# Edits to a nanobody against PhoU

The target is the phosphate-specific transport system accessory protein PhoU, from Pseudomonadota.

Target sequence: MNQADKPRVHISAQFNTELEGVRNDLMTMGGLVESQIEHAIEAALDGDSLRAEMAIELDVEVNDLERSIDEQCTRILVLRQPAAGDLRLVLATIKVTNDLERIGDEAVKIGRQAIELAEGGALESASARVRDLAGAVNSILKDSLDSFARLEVSDAATIILRDDDIDEAYTAAKKWLTGEIQAHPETLEASLAYLGILKSLERVGDHAANIAEQVIFLTRGVDVRHLDTLAVRDLVS

Starting nanobody, numbered sequentially along the chain: QLQLVESGGGLVQAGGSMRLSCAASRNIANLQMGWHRQAPGKQRELVAKILNSATRYADSVKGRFTISRDNTKNTVYLQMNSLKVEDTAVYYCAAMDFNLGSYYWGQGTQVTVSS

Predicted starting complex, target first:
């Protein structure tokens, strides 16, 4: 049997191995980013500057893995010229990787604000709001990564809805902090640090929702980034 | 706990090659693994690290050293080619657990490059 008569099983098997490697790298990157957020938030709540520095240092590893995934995806596009669903998978992976890198950047910002709070003092009511929002954001981030790993479309629509709740909680916390600054101007520096942390958490929620949108794109072939939440829910039902 | 055991060090002539191994006591698939070295009178420095497919090398070893891993054997390797006298050092295997924020270190293996 000559090479022309062989089925393309060897090309498909190697391609599947390459896709599995990229998927594994993406999930590892997701775990690193979850660890960054956890370290940064605990640093902010406990005044632990060493834990904040760990979150900042982990960003090097996140960025290294992002570059490796980008290189692997580029090689796949150039060498395999994938079609239809496989192309959507590679494109979704590139976009999710970008969202994860941006979540890492937000974790670094939270870590820097945590160092400032450790030096300048904490506000208990503001810390409670950070704790609550971080809990919701950690949950939606974990679920968005699990949804991408499993290609669970129904979970993705729920995650996008939960991001609306995070946006509302952020808006309420921002309004409360504005009132605190007006009533107690001596808390200005601490309140600004908390506001930065809350804004970064809101941005993490936005990126988690973006990851969920890629699950829908990958499985339905529909770009839902500009549809409202109820329209997305109806589409995936 | 994680235990790391290096092997493969020894004496080698300049220009030669050597392969170091680091055996881990448990699964390393999700850990960052690396090699560091400490030359006499100098501080310990990163040589190479690997996390899944992502690798990073010190500038002084780029193109000459290759880090790799075999997760089925829980082993990390450092292939060292075109060795120079200045590569003489104790080489340490390291693992990073991101959840604990801590390094695990082996006891080291001596590499001596003679001119």
């Amino acid at each position: 049997m000559n090479q022309a008569d062989k089925p393309r099983v060897h090309i498909s098997a190697q391609f599947n191995t390459e896709l599995e490697g990229v998927r594994n790298d993406l999930m590892t990157m997701g775990g690193l980013v979850e660890s960054q957020i956890e370290h940064a938030i605990e640093a902010a709540l406990d005044g632990d500057s060493l834990r904040a520095e760990m979150a900042i240092e982990l960003d090097v590893e996140v960025n290294d893995l992002e570059r490796s995934i980008d290189e692997q995806c580029t090689r796949i596009l150039v060498l395999r010229q994938p079609a239809a669903g496989d192309l959507r998978l590679v494109l979704a992976t590139i976009k999710v990787t970008n969202d994860l890198e941006r979540i890492g950047d937000e974790a670094v910002k939270i870590g820097r604000q945590a160092i400032e709070l450790a030096e300048g003092g904490a506000l208990e009511s503001a810390s409670a709001r950070v704790r609550d929002l971080a809990g919701a954001v950690n949950s939606i981030l974990k679920d968005s990564l699990d949804s991408f790993a499993r290609l669970e479309v129904s979970d993705a629509a729920t995650i996008i809805l939960r991001d609306d709740d995070i946006d509302e909680a952020y808006t309420a916390a921002k309004k409360w902090l504005t009132g605190e600054i007006q009533a107690h101007p001596e808390t200005l520096e601490a309140s600004l640090a908390y506001l930065g942390i809350l804004k970064s958490l809101e941005r993490v929620g936005d990126h988690a929702a973006n990851i969920a949108e890629q699950v829908i794109f990958l499985t339905r072939g529909v770009d839902v980034r500009h549809l409202d939440t109820l329209a997305v829910r109806d589409l995936v039902s | 706990q994680l235990q790391l055991v290096e092997s493969g060090g020894g004496l080698v002539q300049a220009g030669g090659s050597m392969r170091l191994s680091c055996a881990a006591s448990r699964n390393i698939a999700n850990l960052q693994m690396g090699w560091h070295r400490q030359a006499p009178g100098k501080q310990r420095e990163l040589v190479a690290k690997i996390l899944n497919s992502a690798t990073r090398y010190a500038d002084s070893v780029k193109g000459r050293f290759t880090i790799s891993r075999d997760n089925t054997k829980n082993t990390v390797y450092l292939q060292m080619n075109s060795l120079k006298v200045e590569d003489t050092a104790v080489y340490y295997c390291a693992a990073m657990d991101f959840n604990l924020g801590s390094y695990y270190w082996g006891q080291g293996t001596q590499v001596t490059v003679s001119s």

All structures and binding effects here are computed rather than measured, and they may be mistaken.

## Round 1: L51->S

The edit puts serine in place of the binder's L51, a CDR2 residue that rests against target T28 and L65. Under L51->S, predicted affinity moves downward, and the starting design remains the incumbent. The variant has no reliably modelled pose, but a small polar side chain probably cannot cover the nonpolar surface that leucine covers.

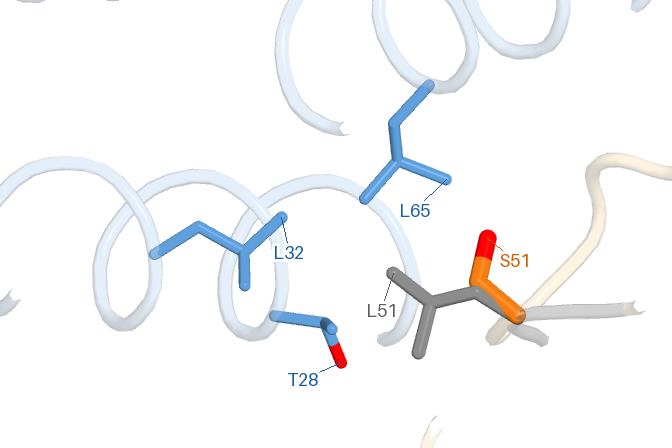
L51->S is overlaid on the incumbent's pose, with the old side chain in gray, the new one in orange and target T28, L32 and L65 in blue. Throughout, dashed lines are the polar contacts of just the one model drawn; the text follows the consensus of the predictions, so the two can differ.

## Round 2: N99->R

In CDR3, the binder's N99, which hydrogen-bonds to target S35, becomes arginine. Set against the incumbent, the variant's predicted affinity comes out far ahead, and N99->R is carried forward.

R99 only grazes target S35 and H39, so its own contacts do not explain the gain. Elsewhere, binder S53 gains hydrogen bonds to target S68 and Q72, binder M96 meets target L58, and binder F98 leaves target E61. The interface may be settling differently, and added positive charge may suit a site rich in acidic residues.

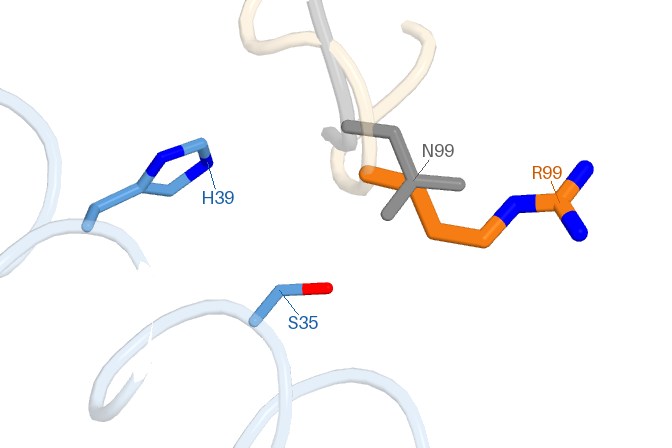
N99->R is shown beside target S35 and H39.

## Round 3: L51->A

Alanine replaces binder L51, which in this incumbent lies against target T28, L32 and L65. The prediction for the binder is that L51->A makes it bind far worse, so leucine stays. No dependable pose emerges. Since both alanine and serine lose, the likely requirement is enough nonpolar bulk to reach the target's leucines.

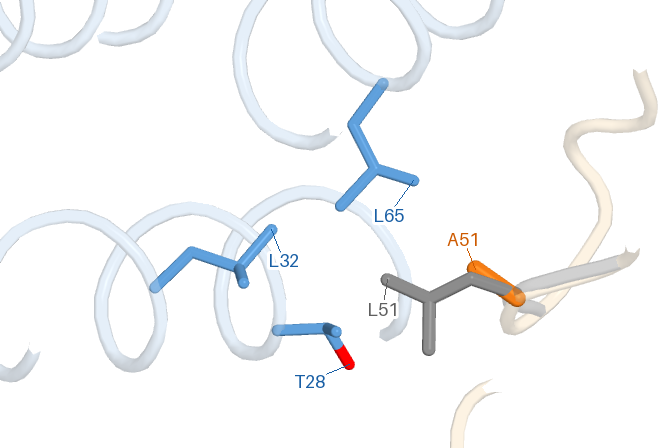
L51->A is overlaid on the incumbent's pose near target T28, L32 and L65.

## Round 4: S53->G

This edit removes the side chain of binder S53 in CDR2, a hydrogen-bond partner of target D25, S68 and Q72. The variant's modelled grip on the target loosens sharply, and the incumbent stands. It cannot be placed on the target with confidence. Either the missing hydrogen bonds or glycine's extra backbone freedom could be responsible.

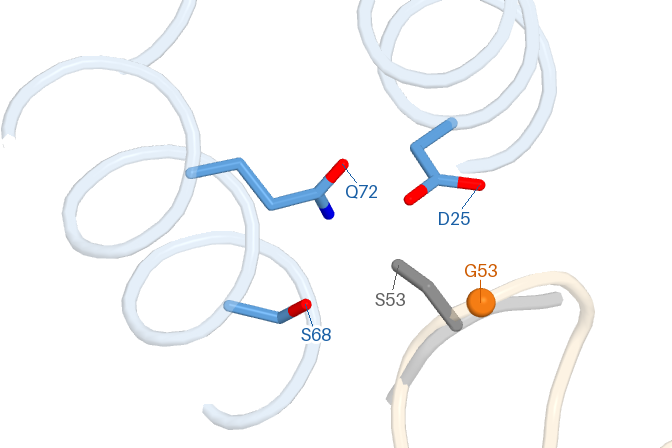
S53->G is shown with target D25, S68 and Q72.

## Round 5: S53->A

Binder S53 now becomes alanine, which keeps a methyl group facing target D25, S68 and Q72 but has no hydroxyl. With S53->A, binding is expected to be essentially untouched, and the incumbent keeps serine.

A53 makes only glancing contact with those residues, and binder L51 slips off target L32. The serine's hydrogen bonds therefore look dispensable, which points to loop flexibility as the likelier problem with glycine.

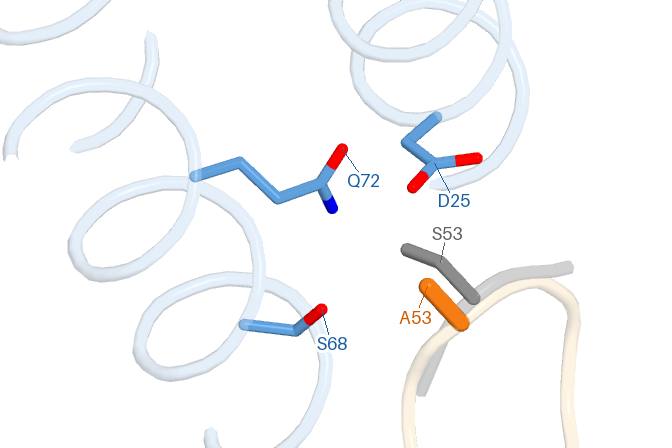
S53->A is shown with target D25, S68 and Q72.

## Round 6: A54->T

Threonine replaces binder A54, a CDR2 residue seated against target D64 and L65. Per the model, A54->T probably lowers affinity, and it is not kept.

T54 contacts target S68 and hydrogen-bonds to it, while binder S53 loses its bonds to target S68 and Q72. Those bonds appear dispensable in round 5, so the cost more plausibly comes from a branched side chain fitting poorly where alanine sits.

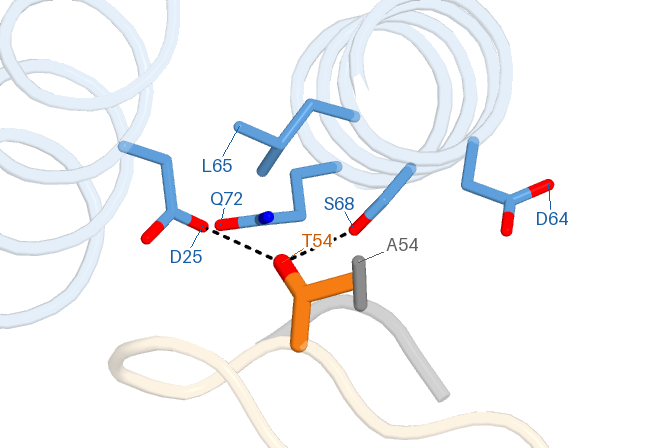
A54->T is shown among target D25, D64, L65, S68 and Q72.

## Round 7: G101->I

Binder G101 in CDR3, which only skims target H39 and M54, becomes isoleucine. Under G101->I, computed affinity hardly moves, and glycine stays.

I101 lies against target H39, M54 and L58, and the backbone of binder F98 gains a hydrogen bond to target S35. The added contact brings no evident benefit, perhaps because the loop pays a conformational price for giving up glycine.

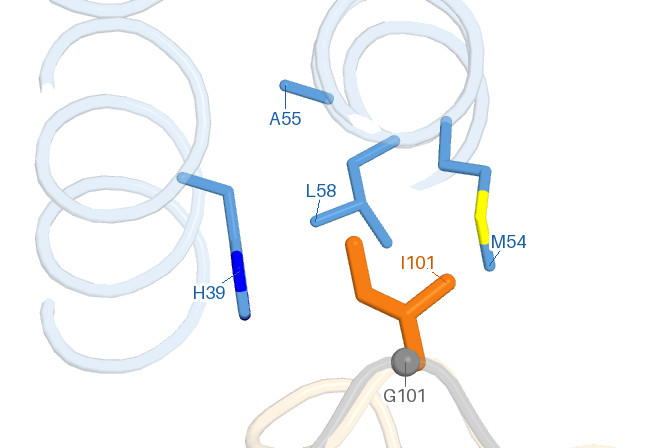
G101->I is shown with target H39, M54, A55 and L58.

## Round 8: R99->Q

Glutamine replaces binder R99, whose contact with target S35 and H39 is faint. The predicted affinity of R99->Q comes out behind the incumbent's, so arginine is retained.

Q99 touches the same residues just as lightly, and binder M96 picks up target M54. These contacts do not account for the loss, though arginine's charge or length may matter.

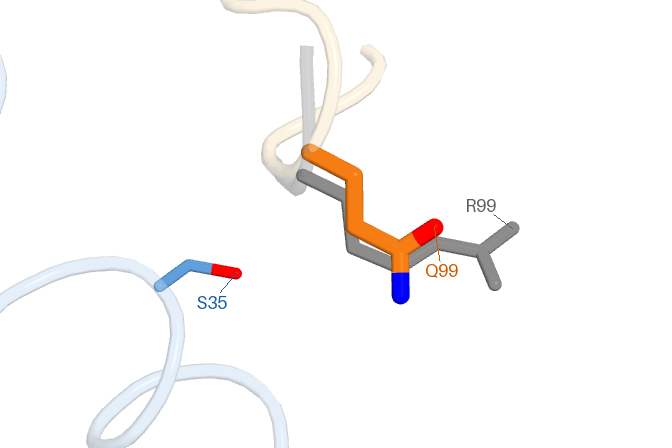
R99->Q is shown beside target S35.

## Round 9: M96->L

Binder M96, a CDR3 residue resting on target L58, becomes leucine. In the model's assessment, M96->L makes the nanobody bind better, and the variant becomes the incumbent.

L96 sits against target M54 instead. Binder Q32 now presses against target E61, and binder Y103 gains a hydrogen bond to target E57. The shorter, branched side chain may let nearby binder residues settle closer to this helix.

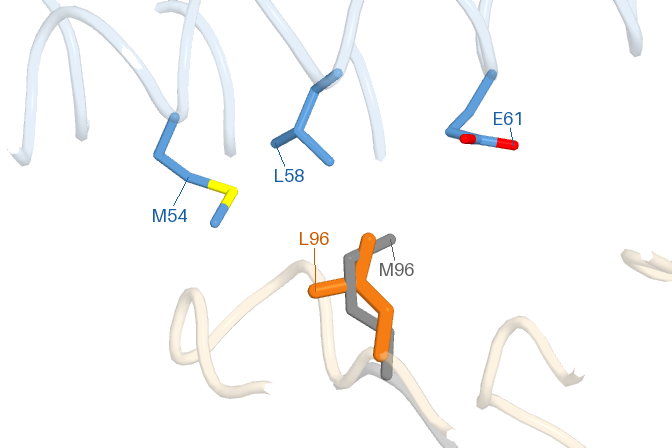
M96->L is shown with target M54, L58 and E61.

## Round 10: L100->D

Aspartate replaces binder L100 in CDR3, which just brushes target H39. The variant's predicted grip loosens greatly, and the edit is dropped.

D100 finds no lasting partner on the target. Binder Q32 loses its packing against target E61, binder F98 its contact with target T28, and binder Y103 its hydrogen bond to target E57. Leucine may support the loop's shape, or the acidic site may repel a new negative charge. Light contact evidently does not make a position free to change.

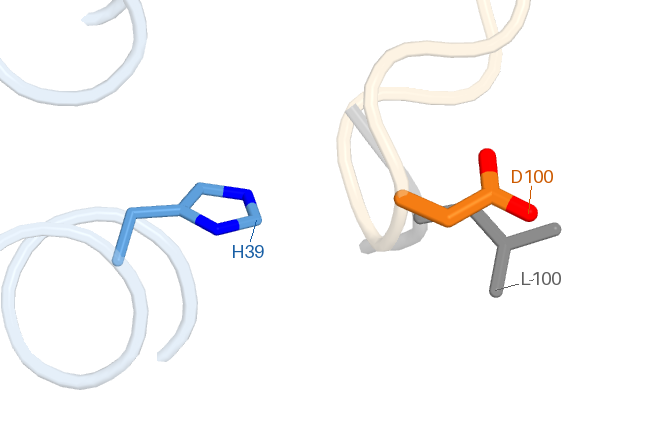
L100->D is shown near target H39.

## Round 11: G101->Y

Binder G101, still at the edge of contact with target H39 and M54, becomes tyrosine. With G101->Y in place, binding is predicted to be compromised, and the incumbent holds.

Y101 lies on target M54 and L58 and hydrogen-bonds to target E57, while binder Y103 loses its own bond to E57. Binder Q32 and F98 also lose packing against target E61 and T28, respectively. The ring seems to make its contacts at the expense of existing ones.

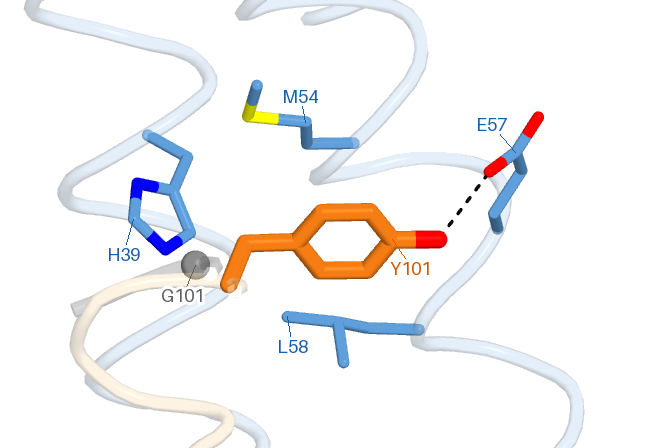
G101->Y is shown with target H39, M54, E57 and L58.

## Round 12: S53->R

Arginine takes the place of binder S53, which hydrogen-bonds to target D25, S68 and Q72. Per the model, S53->R probably leaves affinity about the same, so serine remains.

R53 forms a salt bridge with target D25, hydrogen-bonds to the backbone of target G21 and lies along target G21 and Q72. Binder N52 gains packing against D25, but binder Q32, A54 and F98 lose theirs against target E61, D64 and T28, respectively. Gains and losses may cancel, or this position may ask for little beyond having a side chain.

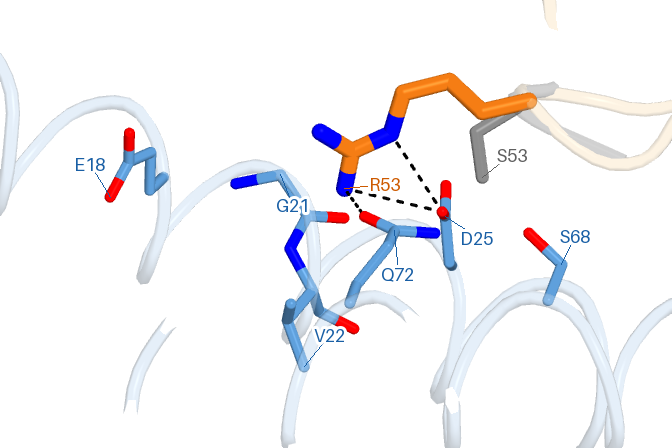
S53->R is shown among target residues including G21, D25, S68 and Q72.

## Round 13: F98->Q

Glutamine replaces binder F98 in CDR3, whose ring covers target T28, G31, L32 and L58 and whose backbone hydrogen-bonds to target H39. Under F98->Q, predicted affinity falls steeply, and phenylalanine is kept.

The model gives no trustworthy pose. Target G31 has no side chain and probably leaves a hollow beside the leucines, which would suit a flat nonpolar ring much better than an amide.

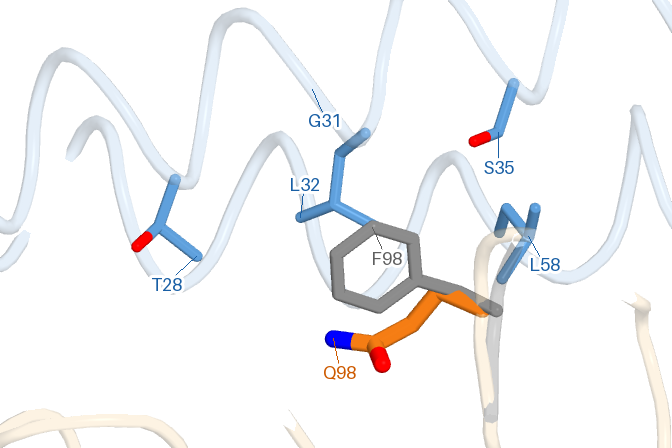
F98->Q is overlaid on the incumbent's pose with target T28, G31, L32, S35 and L58.

## Round 14: K49->V

Binder K49 in CDR2, which lies along target E61 and forms a salt bridge with it, becomes valine. Set against the incumbent, the variant's computed affinity comes out far behind, and lysine stays. The bound arrangement is uncertain. Valine has neither the reach nor the charge to pair with glutamate, which likely explains the loss.

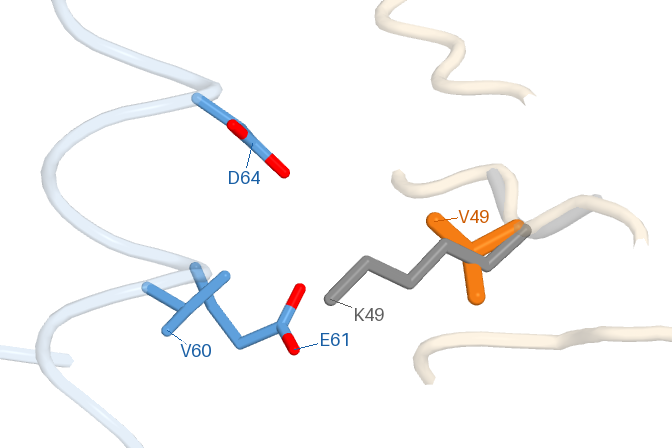
K49->V is overlaid on the incumbent's pose near target V60, E61 and D64.

## Round 15: R99->S

Serine replaces binder R99, still only lightly in touch with target S35 and H39. The forecast for the binder is that R99->S makes it bind far worse, and the incumbent is unchanged.

There is no reliable pose to interpret. Asparagine, glutamine and serine all trail arginine, consistent with a preference for a long, positive side chain, although these edits do not separate length from charge.

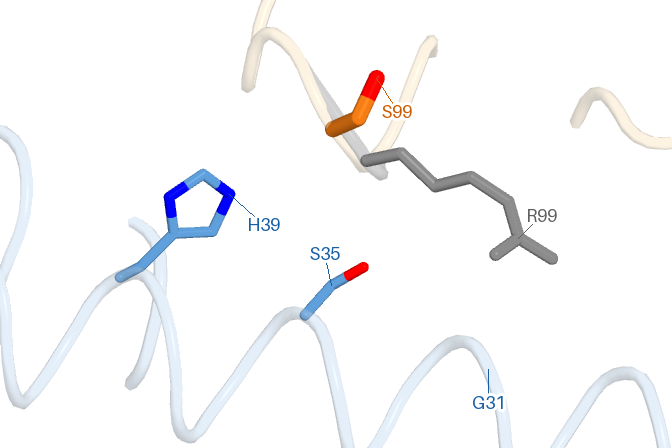
R99->S is shown with target G31, S35 and H39.

## Round 16: N52->Y

Binder N52 in CDR2, which hydrogen-bonds to target D25 and T28 and nestles against T28, becomes tyrosine. The modelled grip of N52->Y loosens severely, so asparagine remains. The variant finds no convincing placement. A large ring probably cannot fit where the compact amide sits or reproduce its hydrogen bonds.

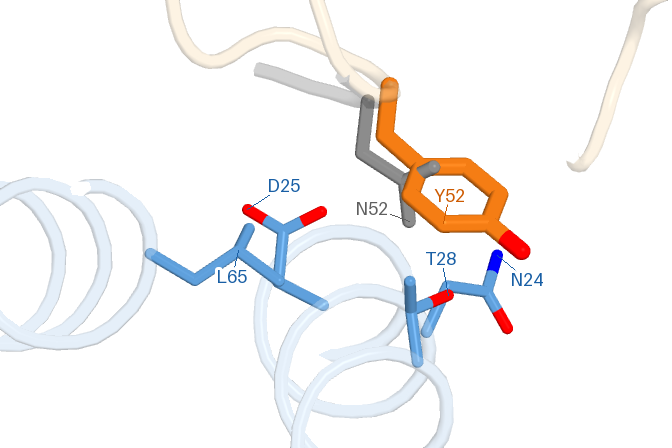
N52->Y is overlaid on the incumbent's pose with target N24, D25, T28 and L65.

## Round 17: Q32->V

Valine replaces binder Q32 in CDR1, which both leans on target E61 and hydrogen-bonds to it. With Q32->V, binding is expected to improve, and the variant becomes the incumbent.

V32 keeps the packing against E61 without the hydrogen bond. Because that glutamate already pairs with binder K49, a compact side chain may serve better here than a flexible polar one that must shed water to bind.

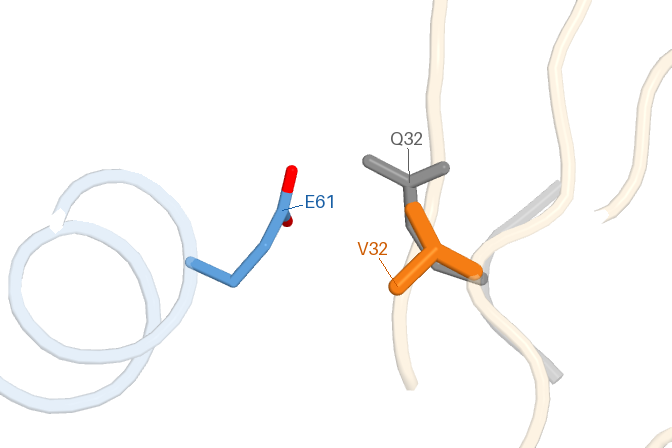
Q32->V is shown beside target E61.

## Q32->V, M96->L and N99->R together

The best design overall carries these edits. It is predicted to bind far better than the start, and its interface is modelled with confidence.

Final sequence: QLQLVESGGGLVQAGGSMRLSCAASRNIANLVMGWHRQAPGKQRELVAKILNSATRYADSVKGRFTISRDNTKNTVYLQMNSLKVEDTAVYYCAALDFRLGSYYWGQGTQVTVSS

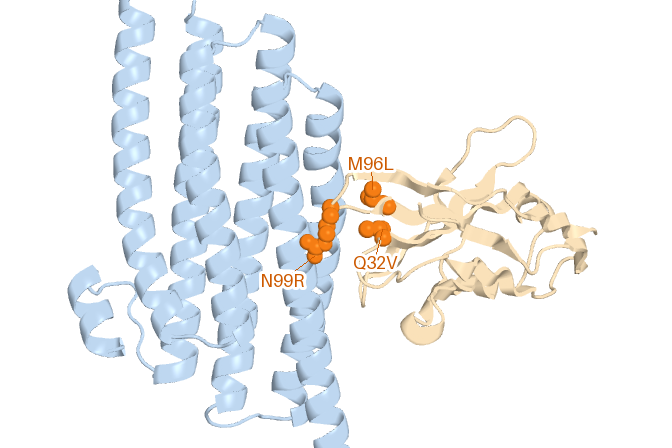
The whole final complex shows the target in pale blue and the binder in pale orange, with the side chains from Q32->V, M96->L and N99->R as orange spheres.

## What the predictions favor against PhoU

On this helical site, the predictions favor nonpolar side chains over the exposed leucines and methionine. Binder L51 needs the bulk to cover target T28, L32 and L65, and the ring of binder F98 suits target G31, L32 and L58. At binder position 96, leucine against target M54 is preferred to methionine, with binder Y103 also resting on M54 and hydrogen-bonding to target E57.

Among the target's acidic residues, they favor binder K49 paired with E61, a compact valine at binder position 32 alongside it, and the small amide of binder N52 at target D25 and T28. Binder R56 forms a salt bridge with target D64 while sitting near the like charge of target R67, but no edit tests it. Arginine is the best residue tried at binder position 99, despite its sparse contacts.

The predictions argue against shrinking binder L51, replacing F98 with an amide or K49 with valine, and putting aspartate at binder position 100. Binder position 53 accepts serine, alanine or arginine but suffers with glycine. Added bulk brings no predicted gain at binder positions 52, 54 or 101, even where it makes new contacts.